Researcher: The target is a hemerythrin HHE cation binding domain-containing protein from Micromonospora, possibly just one domain of it, and the binder is a 92-residue minibinder.

Target: MNDAVSLIQQDHRVLEKLLHQLRDPAVDRVAVVEEVRARLAAHRRAAEQVYPLLAGNDRAADRMPDLATAEERLEALRASDPTSDRFEGALREFSEAVAQHIQTEETEVLPEFAIDDDPKMLERAGAAFDDHRVDELRVYGIDDRAPGR

Starting binder: MDLEKSYEEAKKFLEKAFRIFEFGKKYITDPKAKKELRKLEFTFERLAEYIEFLFELGEGERIKRLIEEAKEKAEKSELYQELKELFEEVFR

A model of the two together, with the target as the first chain:
């Protein structure tokens, strides 16, 4: 099922896996944080392009859960020494902001789209989400082309 | 952290919820009520998948928070609560 709801959820799992990896100080935390930065930026840009397509409802863009808090906390994380207590605190706060965004979107927003929107529209919006996501990731030097899409 | 306990509690709650959803599909004829129930069912279907993901990552506290939210949603849904009461009378 390659509709927008499924693909947004799939991208959330990728982000959460990377955040989990960051808990282990033995990983290359700088590199993983930069990948998280790229993927969060791509997620946001792709979702912004797709939300207007999904709602037949009022103010579809307003239903997209805010990412500003997560993005602010990501900048604090990027600015911290990955071996420091400051990094650990910043990682916890960033992870909490990302988890809250994901939980709100998946439990309060996406179900409305999944049930209320035309399945063909959801599939078309899914293709658009993935295209925008891949295009933005390419700007960051990540080639993330999904087979069959 | 009690990962296994959080996971088993979540599975037990969701398994019962899905039985209540199936019961409700047979009971409810009003189209608006059917749609309302389907949205909650969809949410719980996605939470079941998310909980499996979190279990594989060892995220017991996240599982606990998700299931608390699911229980709260169920408690706030008058339709779900009516169905649960009827379900429990029929099957208990």
């Amino acid at each position: 099922m390659n509709d927008a709801v499924s693909l947004i959820q799939q991208d959330h799992r990728v982000l959460e896996k990377l955040l989990h990896q960051l808990r282990d100080p033995a990983v290359d935390r700088v590199a993983v944080v930069e990948e998280v930065r790229a993927r969060l930026a791509a997620h946001r840009r792709a979702a912004e392009q797709v939300y207007p397509l999904l709602a037949g409802n009022d103010r579809a863009a307003d239903r997209m859960p805010d990412l500003a808090t997560a993005e602010e906390r990501l900048e604090a994380l990027r600015a911290s020494d990955p071996t420091s207590d400051r990094f650990e605190g910043a990682l916890r706060e960033f992870s909490e902001a990302v988890a809250q965004h994901i939980q709100t979107e998946e439990t309060e927003v996406l179900p409305e789209f999944a049930i209320d929107d035309d399945p063909k529209m959801l599939e078309r919006a899914g293709a658009a989400f993935d295209d925008h996501r891949v295009d933005e990731l390419r700007v960051y030097g990540i080639d993330d082309r999904a087979p069959g899409r | 952290m009690d990962l296994e306990k959080s996971y088993e509690e979540a599975k037990k709650f969701l398994e019962k919820a899905f039985r209540i959803f199936e019961f409700g599909k047979k009971y409810i004829t009003d189209p608006k009520a059917k749609k309302e129930l389907r949205k909650l069912e969809f949410t719980f279907e996605r939470l079941a998948e998310y909980i499996e993901f979190l279990f594989e990552l060892g995220e017991g506290e996240r599982i606990k928070r998700l299931i608390e939210e699911a229980k709260e949603k169920a408690e706030k849904s008058e339709l779900y609560q009516e169905l649960k009461e009827l379900f429990e009378e029929v099957f208990r």

What is the site like?

Modeller: It is helical, with a hydrophobic patch around target P111, A114 and I115, acidic E112 and D116 alongside, and a polar stretch including Q9, R13, E16, H20 and R23. The binder presents its second and third helices and the loop between them. All structures and outcomes here are model predictions, untested by experiment.

Researcher: Each step changes the parent, the best binder so far. Do K35Q and E59R raise binding?

Modeller: They don't; predicted binding falls sharply. In helix 2, binder position 35 trades its salt bridge with target D116 for a hydrogen bond. In the loop, E59 paired with target R23 and hydrogen-bonded to H20, whereas arginine sets positive against positive. Either loss could matter.

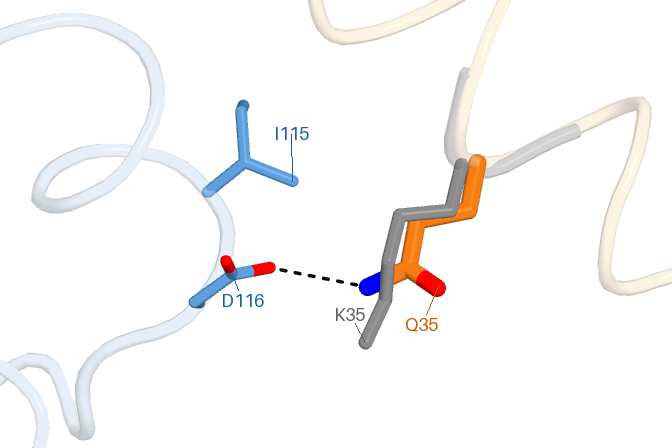
K35Q beside target I115 and D116, with the old side chain gray, the new one orange and target residues blue. Throughout, dashed lines are the polar contacts of just the one model drawn; the discussion ignores those that don't recur across predictions.

Researcher: Do E15D and R46M favour or disfavour binding?

Modeller: They favour it in the model, and this becomes the parent. Binder position 15, in helix 1, has no steady target contact either way. In helix 2, R46 lay against target Q9; methionine also reaches E106, L110 and P111, while binder E49 gains bonds to Q9 and R13. A flexible nonpolar chain probably fits here, though neither change is isolated.

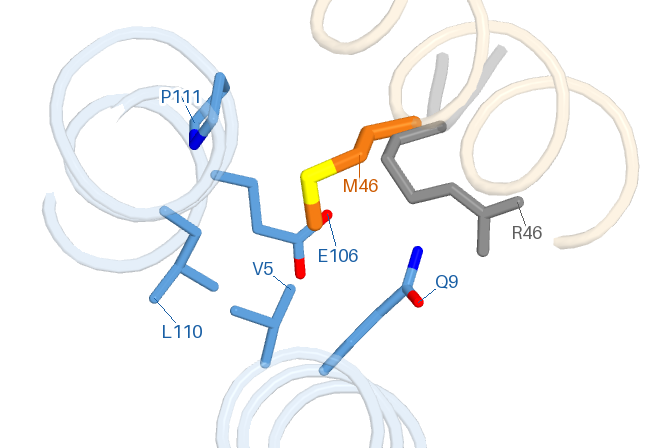
R46M with target V5, Q9, E106, L110 and P111.

Researcher: Do K39Q and E59V weaken binding?

Modeller: Yes, greatly, by prediction. Binder K39, in helix 2, formed salt bridges with target E112 and D116; glutamine keeps only the contact with I115. Valine at 59 hardly reaches H20 or R23. Lost charge pairing is the likely cost, and the parent stays.

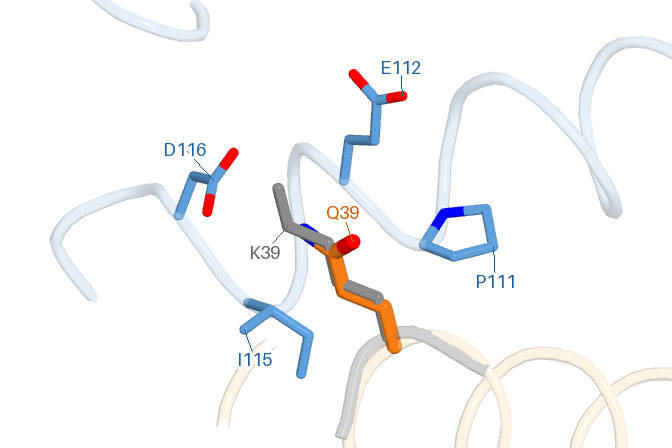
K39Q with target P111, E112, I115 and D116.

Researcher: Are L47S and Y50Q, both in helix 2, harmful or helpful?

Modeller: Very harmful to the modelled complex. Serine loses leucine's contact with target T107. Binder Y50 rested against R13 and I102 and hydrogen-bonded to E16; glutamine only grazes the surface. The smaller side chains probably leave the interface underfilled.

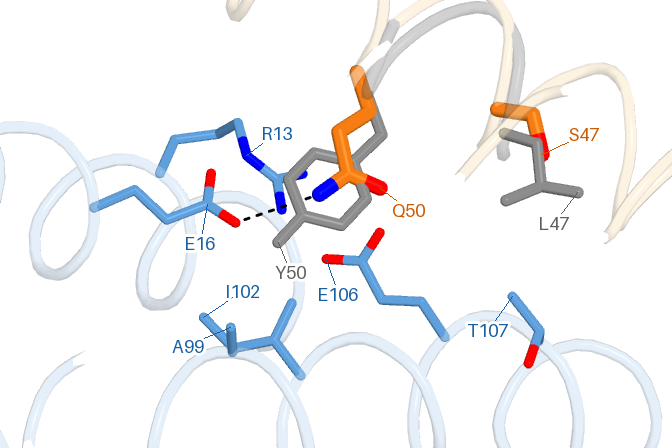
Y50Q and L47S with target R13, E16, A99, I102, E106 and T107.

Researcher: Do T43V and Y50R raise binding?

Modeller: They don't; they lower it in the prediction. Valine at 43, in helix 2, keeps target T107 and adds P111. Arginine at 50 pairs with E16 and hydrogen-bonds to Q103, but leaves I102 and sits near positive R13. Binder F42, L47 and E49 also lose contacts, so the cause is hard to place.

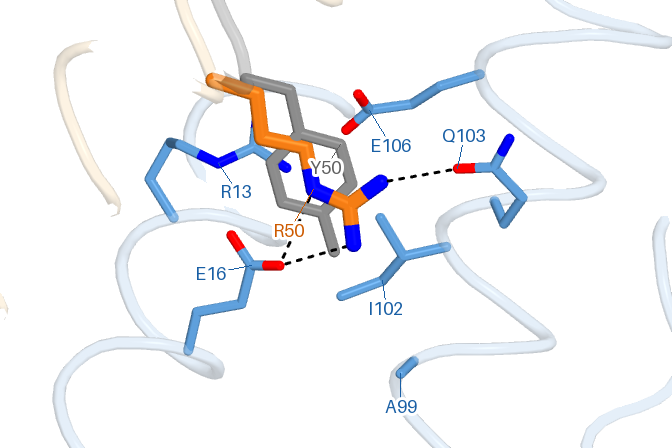
Y50R with target R13, E16, A99, I102, Q103 and E106.

Researcher: Which way do F42Q and L47Q move binding?

Modeller: Neither way; predicted binding is about level, and the parent stays. In helix 2, glutamine at 42 loses target V5 but still covers P111, A114 and I115, and glutamine at 47 still meets T107. Its methylene groups may supply enough nonpolar contact.

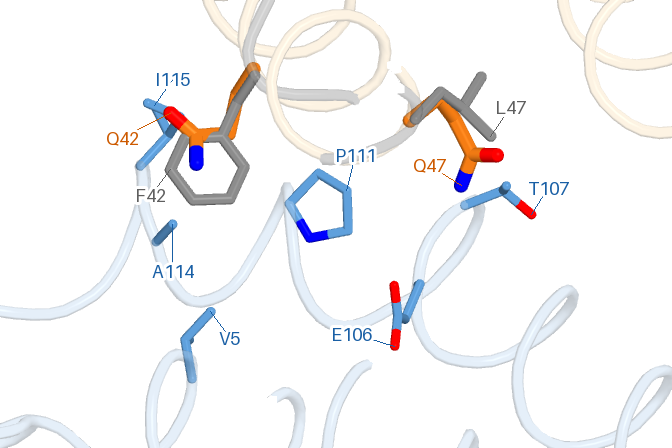
F42Q and L47Q with target V5, E106, T107, P111, A114 and I115.

Researcher: Do L57I and R62V weaken binding?

Modeller: Yes, the model shows a large drop. Position 57, late in helix 2, stays against target H20 and adds a backbone hydrogen bond. In helix 3, valine loses R62's salt bridge with E16, and binder L47 and E49 lose their contacts too. Those losses plausibly outweigh the gain.

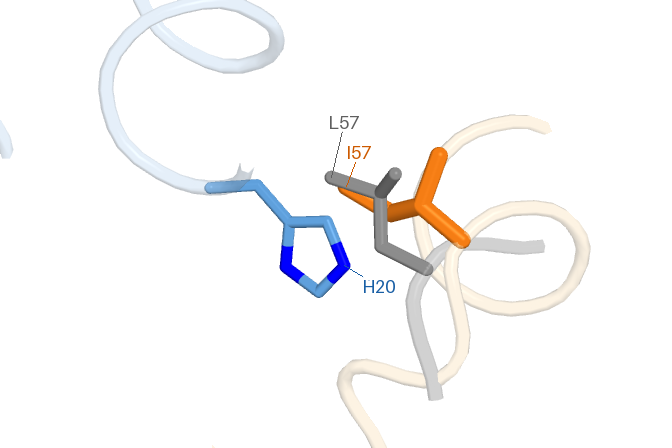
L57I with target H20.

Researcher: Are K35L and M46W harmful or helpful?

Modeller: Very harmful, as computed. Leucine cannot pair with target D116 and scarcely meets I115. Tryptophan gains V5 but gives up methionine's contacts with E106 and L110. Neighbouring binder K39 and F42 also lose contacts, suggesting the rigid ring may fit poorly.

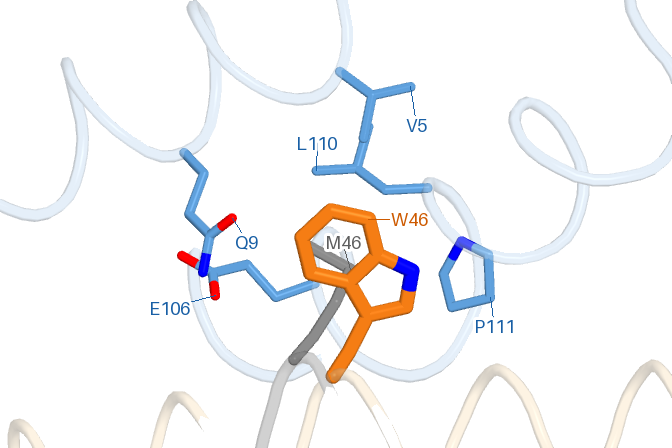
M46W with target V5, Q9, E106, L110 and P111.

Researcher: Do Y50F and E69N raise binding?

Modeller: They don't; predicted binding is flat, so the parent stands. Phenylalanine lies against target R13, E16 and I102, suggesting tyrosine's hydroxyl is dispensable. In helix 3, asparagine loses E69's hydrogen bonds to Q103 and T107 but removes a negative charge near E108, which may compensate.

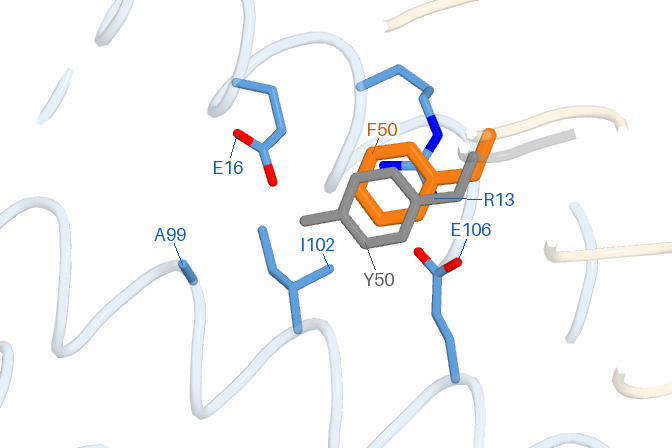
Y50F with target R13, E16, A99, I102 and E106.

Researcher: Do K35F and K73R favour binding?

Modeller: They disfavour it in the model. Arginine at 73, in helix 3, keeps touching target T107 and adds a hydrogen bond there and a salt bridge with E108. Phenylalanine keeps I115, but both K35's and K39's bridges to D116 disappear. Each replacement of K35 has accompanied a decline, which points to its charge.

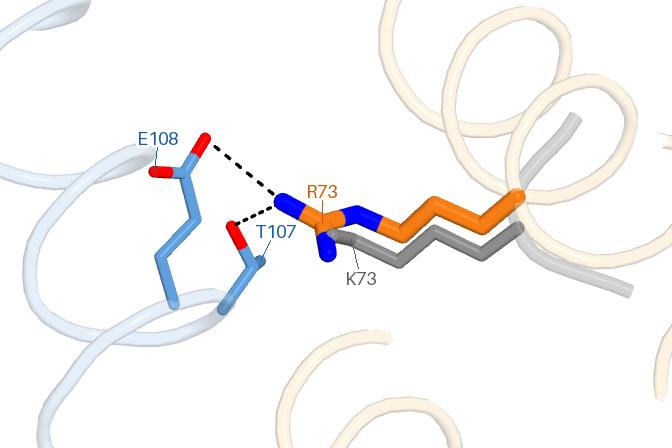
K73R with target T107 and E108.

Researcher: Do E49M and Y50M weaken binding?

Modeller: Yes, predicted binding is much weaker. In helix 2, methionine cannot reproduce E49's hydrogen bond to target Q9 or its salt bridge with R13. At 50, it shifts to E106, abandoning R13, E16 and I102. Greasy side chains alone seem a poor match for this largely polar stretch.

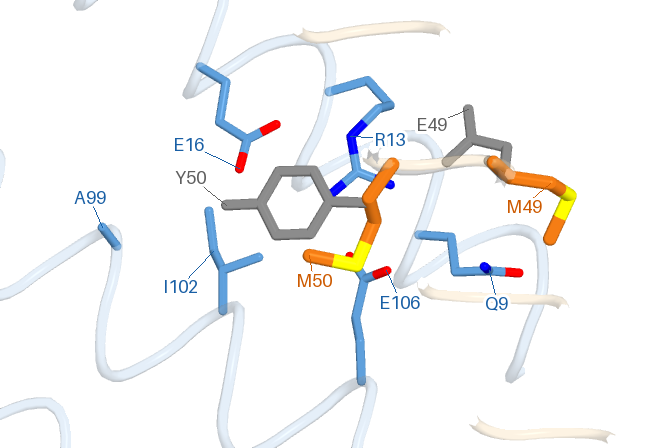
Y50M and E49M with target Q9, R13, E16, A99, I102 and E106.

Researcher: Do R38M and Y50N harm or help?

Modeller: They harm the modelled complex considerably. Methionine at 38, in helix 2, touches target I115 as arginine did. Asparagine at 50 loses E16 and I102 and only brushes R13 and E106, so its short reach is the likelier problem.

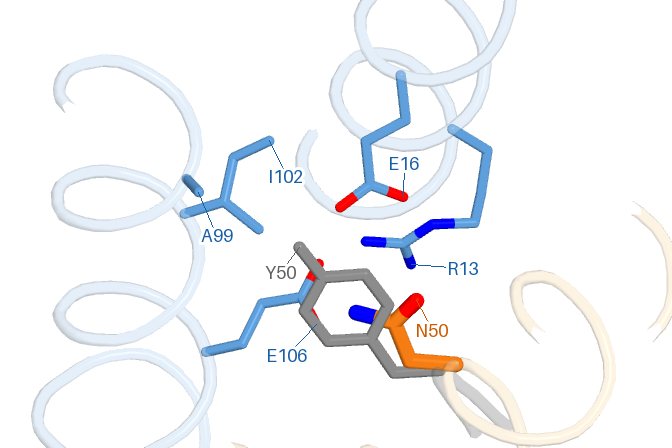
Y50N with target R13, E16, A99, I102 and E106.

Researcher: Do K39Y and L66T raise binding?

Modeller: They don't; it falls steeply in the prediction. Tyrosine touches target E112, I115 and D116, but offers a hydrogen bond in place of salt bridges. In helix 3, threonine largely loses leucine's contact with Q103. As with K39Q, the missing positive charge is a plausible cause.

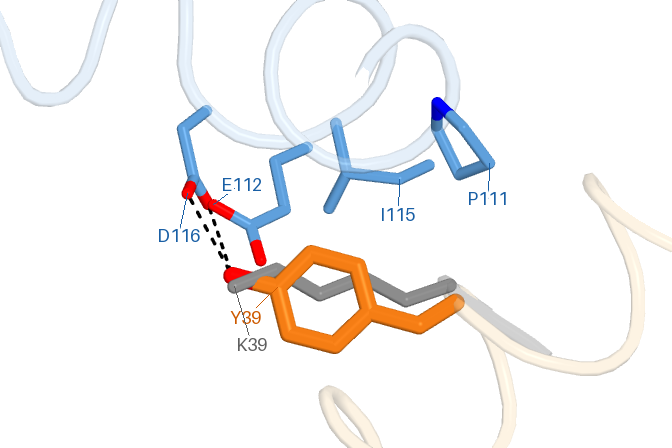
K39Y with target P111, E112, I115 and D116.

Researcher: Do Y50R and R65P favour or disfavour binding?

Modeller: They favour it, by prediction, giving a new parent. Arginine at 50 pairs with target E16 and this time keeps I102, though it remains near R13. In helix 3, proline drops R65's bridge to E96, and binder R62 releases E16, while L57 and E59 gain contacts around H20 and R23. Since Y50R fared worse alongside T43V, context evidently matters. Proline may reposition the nearby loop, but the contacts don't settle that.

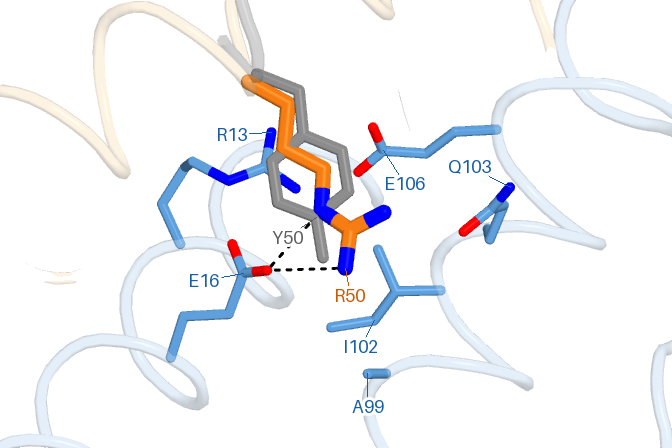
Y50R with target R13, E16, A99, I102, Q103 and E106.

Researcher: Do L47F and K73S weaken binding?

Modeller: Yes, in the model they do. Phenylalanine keeps target T107 and adds Q103. Serine hardly reaches T107 and loses the salt bridge that K73 makes with E108 in this parent. Binder E69 also lets go of T107, so a looser hold there may explain the decline.

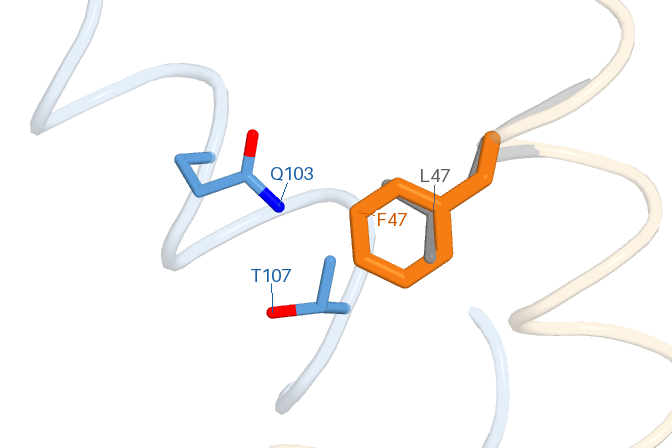
L47F with target Q103 and T107.

Researcher: Which design is best overall?

Modeller: The one carrying E15D, R46M, Y50R and R65P. It is predicted to bind far better than the start, with a confidently modelled interface.

Final binder: MDLEKSYEEAKKFLDKAFRIFEFGKKYITDPKAKKELRKLEFTFEMLAERIEFLFELGEGERIKPLIEEAKEKAEKSELYQELKELFEEVFR

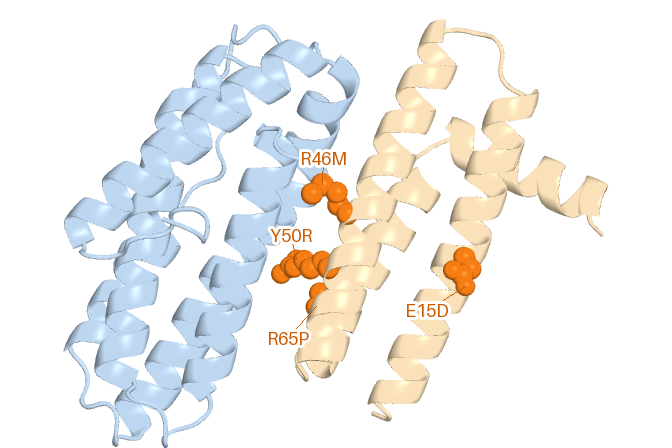
The final complex, with the target pale blue, the binder pale orange and side chains differing from the start as orange spheres.

Researcher: What does this target want from a binder?

Modeller: Changes came in pairs, so individual preferences are inferences. The predictions favour lysines at binder 35 and 39 facing target D116 and E112, and glutamate at 59 facing H20 and R23. Between them, they favour flexible methionine at 46 against L110, glutamate at 49 towards Q9 and R13, and a side chain at 50 that spans R13, E16 and I102: an aromatic ring, or arginine in the design with P65. Binder 42 covers the hydrophobic patch, and 47 and 73 should be long enough to reach T107. Glutamine appears tolerated at 42 and 47.

They disfavour removing the charges at 35, 39 or 59, tryptophan at 46, serine at 47 or 73, and glutamine, asparagine or methionine at 50.